Designing a minibinder against lipoate–protein ligase

The target is lipoate–protein ligase from Thermoprotei.

Target sequence: MNNSIKKSITHRVPGGKTLKIDAEFKDDVIVDIVISGDFFAYPEEGIEMLENDLKGKTINEAIRIIDDYRDKIELLGISLDNIKNLLIEIFRGES

Starting binder sequence: QLAYASYGFSSEDRYGFTFRDERSGNTYALSLEASGEQFLSLFPEVYEWFLERYDEVDPDSLSDFREFRRRLREKAREVLEELENQ

Here is the predicted structure of the unmutated complex.
């Protein structure tokens, strides 16, 4: 029996930029995740790097990984805190 | 309109495109370090490439989204390299 749950949430952050998270969870583990929107990342592959690091992690591990990205990528239009808070929201079902 | 693009920049050498597939709401943001002249020259070619291919992506497939995002970035990089060699 497949007990994973797929969820999607889109949020418009202050200033008009859109952040979307698509995630699949099995219990508290991220099975798959895509982070997208009309924001930019530098280096240009930075969001894919983050997505790959989050796969297979628990939500608590994911929170720490996102915080560690403060030294790895620069975001324009959103913040790492926006990503972290939205991931927590989607996990808890608070839409 | 099934697809569109816009662009923006944060400094003289940092530019970005946002391409949107209106069928799904899938949004692809590209980030470039290029001169303004290079940026303006490459945008139409990359947008045309996007318009010819965006409908290959299954709107319900995260794998398709990730792969197309990668291909789009590769195309932008290829066009920029072509401009640098002229």
């Amino acid at each position: 029996m497949n007990n994973s749950i797929k969820k999607s949430i889109t949020h418009r952050v202050p200033g008009g930029k859109t952040l979307k998270i698509d995630a699949e969870f099995k219990d508290d583990v991220i099975v798959d995740i895509v982070i997208s929107g009309d924001f930019f990342a530098y280096p240009e592959e930075g969001i894919e790097m983050l997505e790959n690091d989050l796969k297979g992690k628990t939500i608590n591990e994911a929170i720490r990984i996102i915080d560690d990205y403060r030294d790895k990528i620069e975001l324009l239009g959103i913040s790492l805190d926006n990503i972290k808070n939205l991931l927590i929201e989607i996990f808890r079902g608070e839409s | 309109q099934l697809a569109y693009a816009s662009y923006g920049f944060s400094s003289e050498d940092r530019y970005g495109f946002t391409f949107r597939d209106e069928r799904s709401g899938n949004t692809y943001a590209l980030s470039l370090e290029a001169s303004g002249e290079q940026f303006l020259s490459l945008f139409p070619e990359v947008y045309e490439w996007f318009l010819e291919r965006y409908d290959e992506v299954d709107p319900d497939s995260l794998s398709d989204f990730r792969e197309f995002r990668r291909r789009l970035r590769e195309k932008a990089r290829e066009v920029l390299e072509e401009l640098e060699n002229q």

All structures and outcomes here are computed predictions, and none has been measured.

Does T27I leave the binder's predicted binding better or worse than at the start? Neither; it looks about equal. On the binder's third strand, threonine rests against target G37 and D38. Isoleucine keeps both contacts and also reaches target T18, to no clear advantage. The starting design remains the running best.

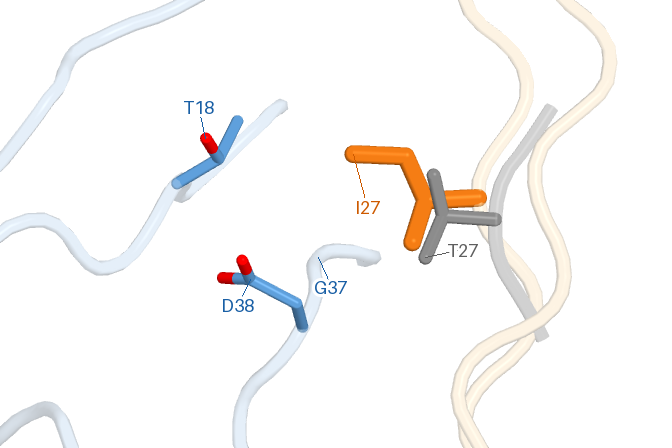
T27I is shown with the old side chain in gray, the new one in orange, and target T18, G37 and D38 in blue. In every panel, a dashed line is a polar contact in that particular model; the description keeps to bonds found in a majority of the models.

Say we put F65W into the binder: a predicted gain, a loss, or no real change in binding? A large loss. F65, on the second helix, lies against target V34 and S36. Tryptophan retains these and adds target D22, so the contacts do not explain the drop, though the larger ring may fit poorly. F65 stays.

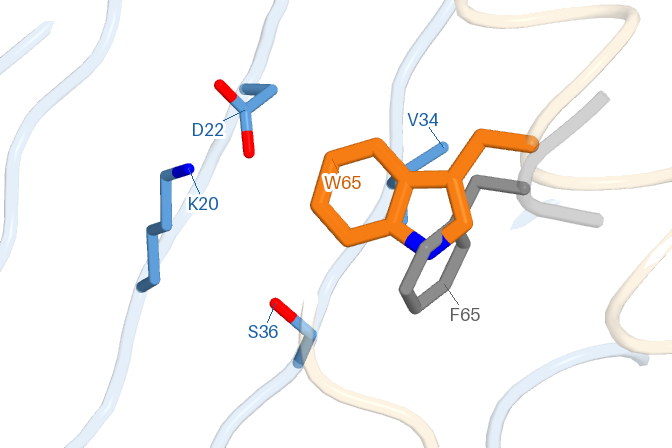
F65W is shown beside target K20, D22, V34 and S36.

What do G8E, T18V and T27I together do to predicted affinity? They raise it. On the first strand, where glycine has no stable contact, E8 forms a salt bridge with target K17 and meets target F40. On the second, V18 keeps threonine's contact with target D38 and adds F40. Binder I27 again reaches target T18, and binder R20 now pairs with D38. Charge pairing and nonpolar cover for F40 plausibly help, although no single mutation can take the credit. This candidate becomes the running best.

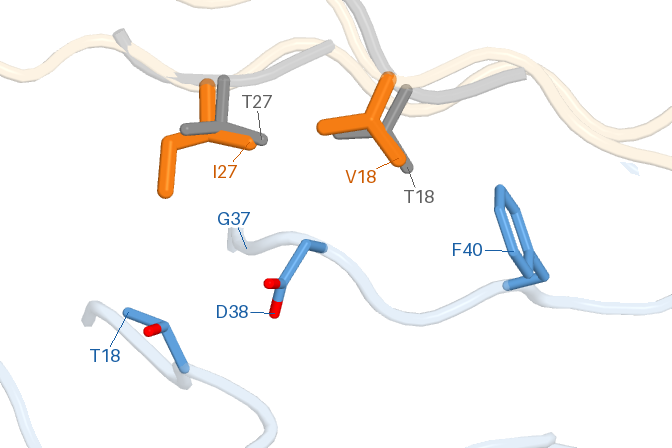
Binder mutations T27I and T18V are shown with target T18, G37, D38 and F40.

Would one expect a candidate with S10N, I27Y and E33Y to bind less well than the running best? No, comparable binding is predicted. Binder S10 only grazes target Y42 and L76, whereas asparagine contacts both and hydrogen-bonds to Y42. On the third strand, Y33 meets Y42 more fully than glutamate does, and Y27 keeps isoleucine's partners. Hydrogen bonds appear elsewhere, but binder R20 loses target D38, perhaps cancelling the gains. None of the mutations is kept.

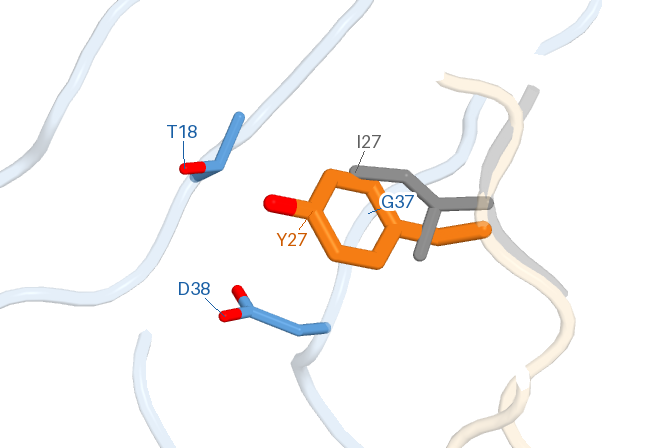
I27Y is shown beside target T18, G37 and D38.

Should the combination of R14W, S31N and L62V be avoided? Yes, predicted binding drops sharply. In the running best, R14 pairs with target E74 and touches target Y42, S31 hydrogen-bonds to the backbone of target A41, and L62 lies against target D22, D32 and V34. The candidate cannot be placed reliably on the target, so its contacts are unknown and no one mutation can be blamed. It is set aside.

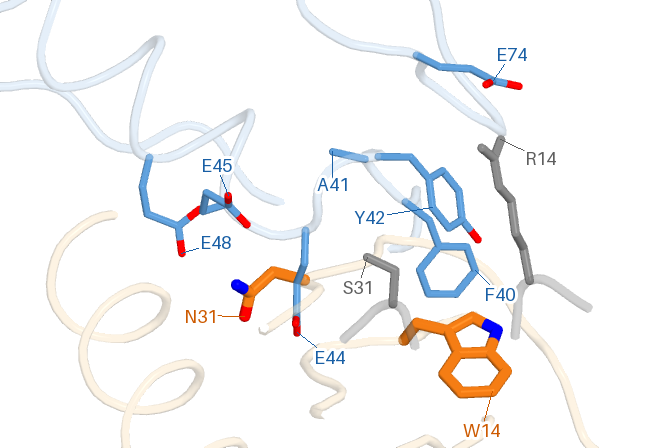
S31N and R14W are laid onto the earlier design's pose, near target A41, Y42, E44 and E74.

Do G16I, L62P and R73E leave predicted binding better or worse than the running best? Far worse. On the second strand, I16 reaches target F39 and F40, where glycine only brushes F40. On the second helix, however, P62 nearly loses touch with the target, and E73 turns salt bridges with target E44 and E48 into encounters between negative charges. Binder V18 and A29 also lose F40. Repulsion and proline's tendency to disturb helices are both plausible causes. The running best stands.

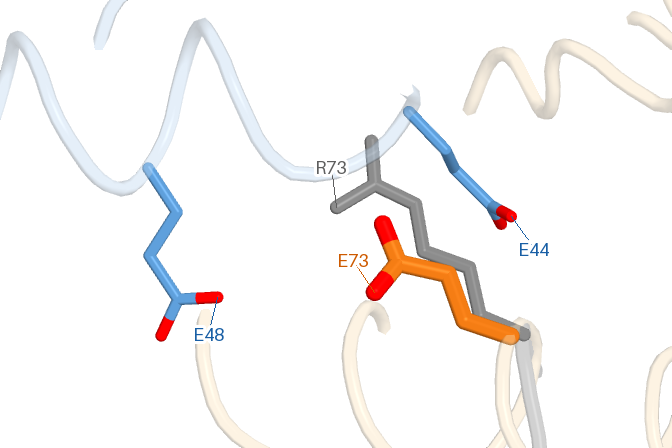
R73E is shown with target E44 and E48.

Suppose we introduce E8S, I27T and R69K: is the prediction a gain, a loss, or no real change in binding? A loss. Serine gives up the salt bridge to target K17, threonine lets go of target T18, and binder R20 parts from target D38. On the second helix, K69 keeps arginine's bridge to target E51 but loses E48, instead meeting target V34 and the I35 backbone. The lost charge pairs may account for the decline, and the mutations are dropped.

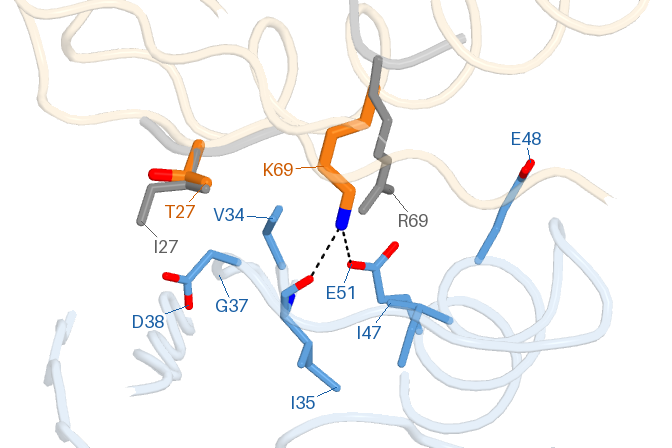
R69K and I27T are shown with target V34, I35, G37, D38, E48 and E51.

What does S10L do to predicted affinity? It raises it. This first-strand serine only skims target Y42 and L76, while leucine settles against target F40 and L76. Binder A29 also gains contact with target D38. A nonpolar side chain with more reach probably suits this hydrophobic patch better than a small polar one. S10L joins the running best.

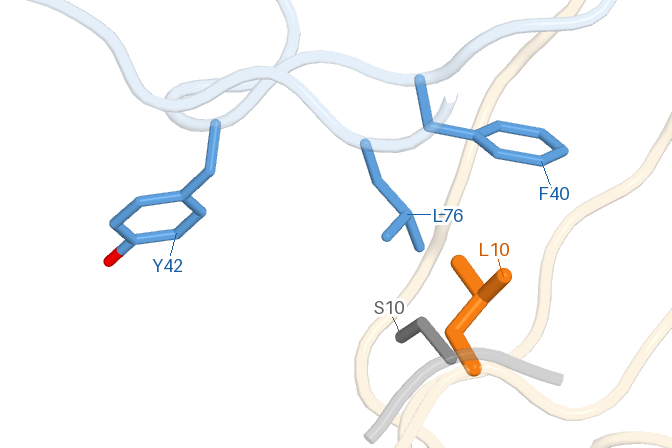
S10L is shown beside target F40, Y42 and L76.

Would one anticipate weaker binding with V18K, N26L and L62W? No, predicted binding is about the same. Binder K18 forms a salt bridge with target D38 but gives up valine's contact with target F40, and binder R20 loses its own bridge to D38. L26 makes no lasting contact where asparagine brushes target K20. W62 keeps leucine's partners and extends to target K6, A23 and E24. Gains and losses seem to balance, and the running best is unchanged.

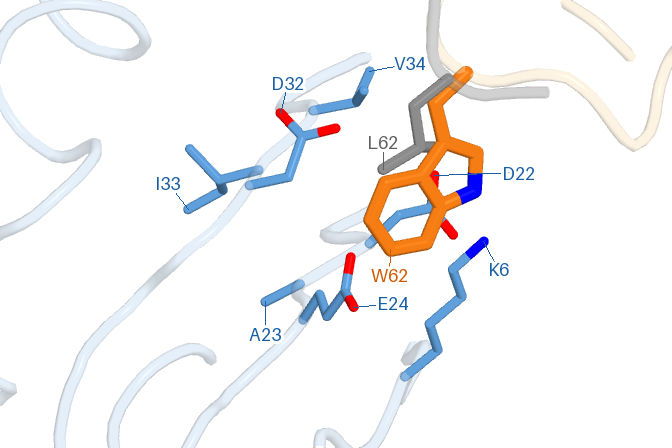
L62W is shown among target K6, D22, A23, E24, D32 and V34.

Should one steer clear of combining F17Y, S31L and D60N? No, predicted binding improves. On the third strand, S31L trades hydrogen bonds with target E44 for contact with the rings of target F40 and Y42. Binder position 17 still only grazes F40, and loop position 60 makes no stable contact either way. Binder R77 takes over from R73 in pairing with E44. Leucine's nonpolar fit is the likeliest explanation, though it is not tested alone. All three mutations are carried forward.

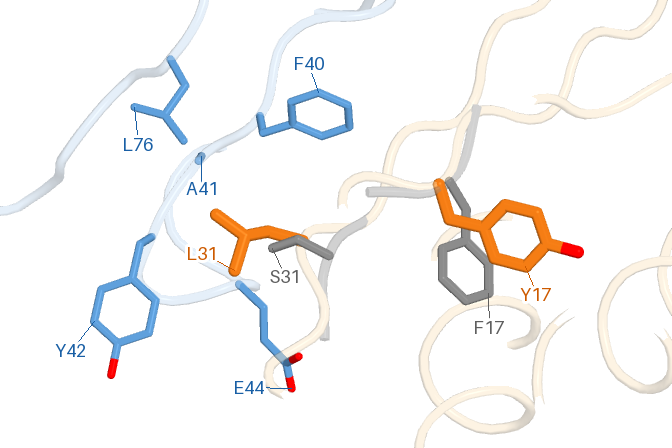
S31L and F17Y are shown with target F40, A41, Y42, E44 and L76.

Is predicted binding better or worse with E8Q, I27F and L62Q? Much worse. Binder Q8 still touches target F40 but, being uncharged, loses the salt bridge with target K17. F27 adds target T18 to isoleucine's contacts, while Q62 keeps target D22 and V34 and loses D32. The bridge from binder R20 to target D38 also disappears. Weakened charge pairing may again contribute, and the candidate is discarded.

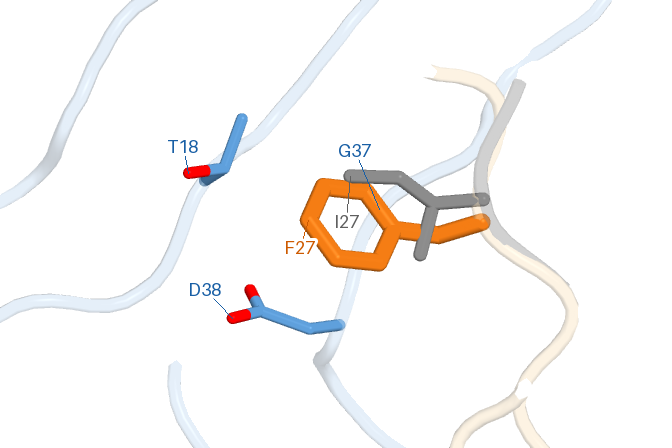
I27F is shown beside target T18, G37 and D38.

Say we make A29L: a gain, a loss, or no real change in modelled binding? A large loss. Alanine on the third strand sits against target D38 and F40, whereas leucine meets target F39 and F40. Meanwhile binder L31 loses F40, and binder R77 loses its bridge to target E44. This suggests a tight space in which a bigger side chain unsettles its neighbors. A29 is retained.

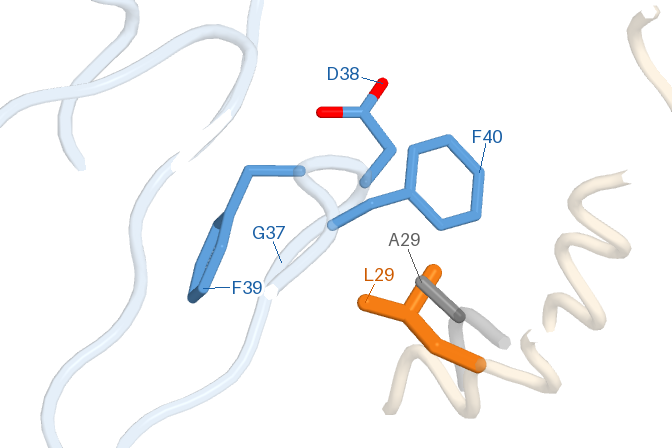
A29L is shown with target G37, D38, F39 and F40.

What happens to predicted affinity with E8S, A29R and L62F? It falls steeply. Serine loses glutamate's contacts with target K17 and F40. Binder R29 leaves target D38, touches target F39, F40 and I47, and hydrogen-bonds to the F39 backbone, while F62 adds target A23. The binder shifts on the target, and its R66 loses target V34. Crowding at position 29 would fit the A29L result, but the other mutations may share the blame. None is adopted.

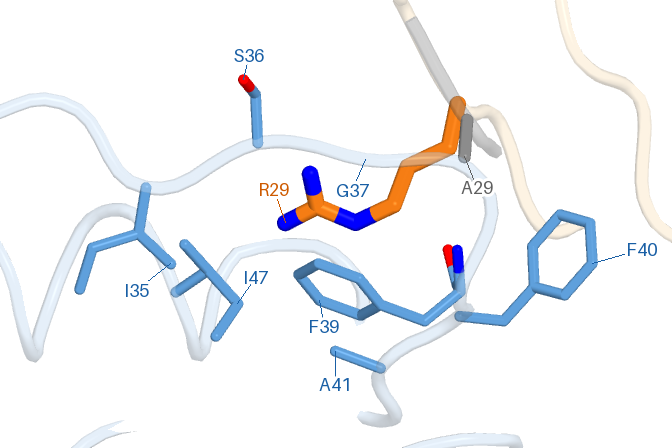
A29R is shown among target residues including F39, F40 and I47.

Would one expect I27H, A29M and F65R to weaken binding relative to the running best? Yes, far weaker binding is predicted. H27 keeps isoleucine's contacts, and M29 exchanges target D38 for S36 and F39. R65 gives up phenylalanine's hold on target V34 and S36, pairing with target D22 but approaching the positively charged target K20. Binder R20 also loses its bridge to D38. Bulk at 29 and charge at 65 are both suspects, and the running best holds.

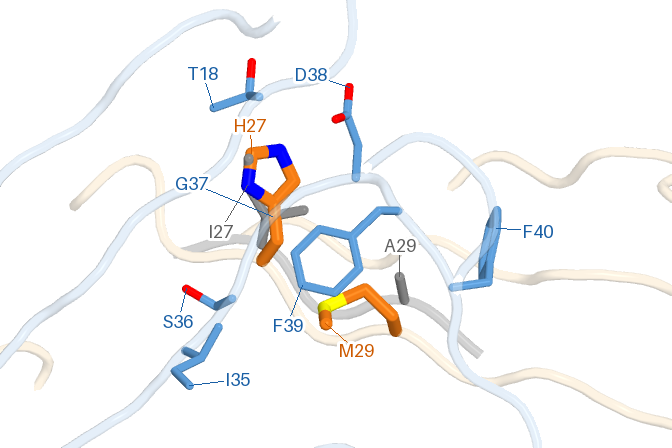
A29M and I27H are shown with target S36, G37, D38, F39 and F40.

Should V18Y, L31I and R77Y be avoided as a set? Yes, modelled binding is far poorer. In the running best, V18 contacts target D38 and F40, L31 covers target F40 and Y42, and R77 pairs with target E44 and E45. The mutations add bulk, alter branching and remove a charge, respectively, but no dependable arrangement of the complex emerges to show which matters. They are not kept.

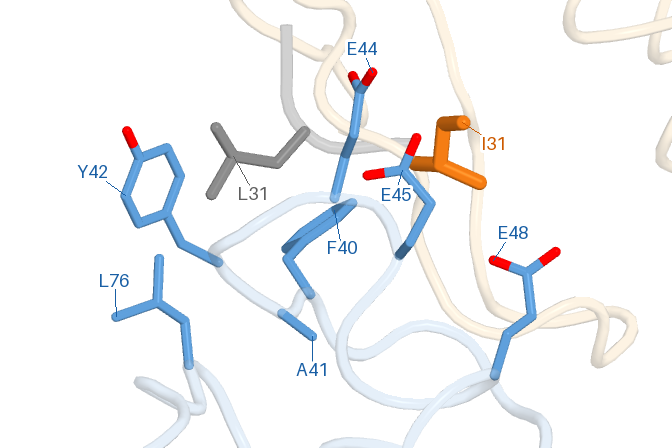
L31I is laid onto the earlier design's pose, near target F40, A41, Y42 and E44.

Do R14Y, A29M and R73A leave predicted binding better or worse? Far worse. Neither Y14 nor A73 holds a stable contact, so the arginines' salt bridges to target E74 and E48 vanish. Binder M29 touches target F39 and F40, and both it and binder I27 lose target D38. Lost charge pairs and crowding probably combine, and the running best is retained.

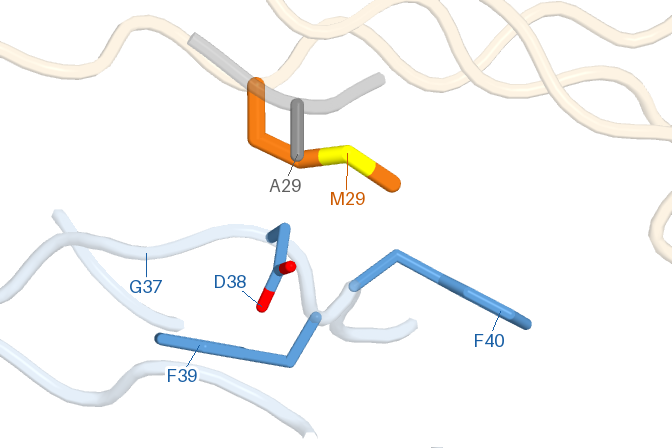
A29M is shown beside target G37, D38, F39 and F40.

The best design overall carries G8E, S10L, F17Y, T18V, T27I, S31L and D60N. It is predicted to bind far better than the starting design, with a confidently modelled interface.

Final binder sequence: QLAYASYEFLSEDRYGYVFRDERSGNIYALLLEASGEQFLSLFPEVYEWFLERYDEVDPNSLSDFREFRRRLREKAREVLEELENQ

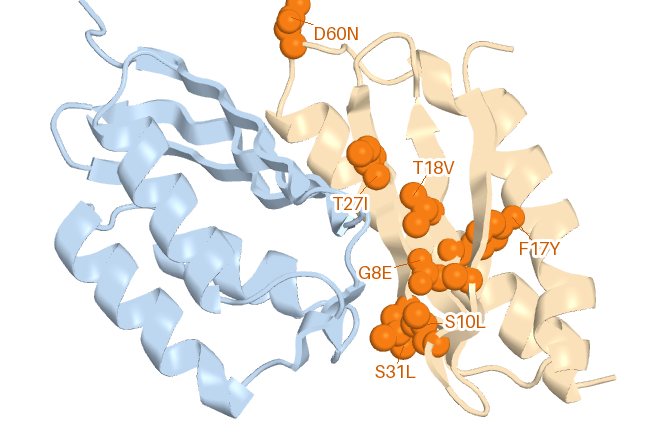
The final complex is shown with the target in pale blue, the binder in pale orange, and side chains that differ from the start as orange spheres.

Against this target, the predictions favor medium-sized nonpolar side chains around target F40 and Y42, supplied by binder L10, V18 and L31. Of these, only L10 shows its benefit in isolation. Binder I27 covers target G37 and D38, though threonine does about as well in the starting design. On the second helix, L62 and F65 cover target V34 and its neighbors.

The predictions also favor complementary charges around these patches. Binder E8 pairs with target K17, while binder R14, R20 and R66 pair with target E74, D38 and D32, respectively. Binder R69, R73 and R77 face the target's acidic stretch of E44, E45, E48 and E51. Every candidate that removes the charge at 8, 14, 73 or 77 fares worse, although always alongside other mutations.

The predictions argue against enlarging binder A29, since every candidate that does so fares far worse, and against tryptophan at 65. Less directly, they disfavor proline at 62 and a negative charge facing the acidic stretch. Extra contacts alone do not ensure improvement: the favored binder covers target F40, stays small at position 29 and preserves its charge pairs.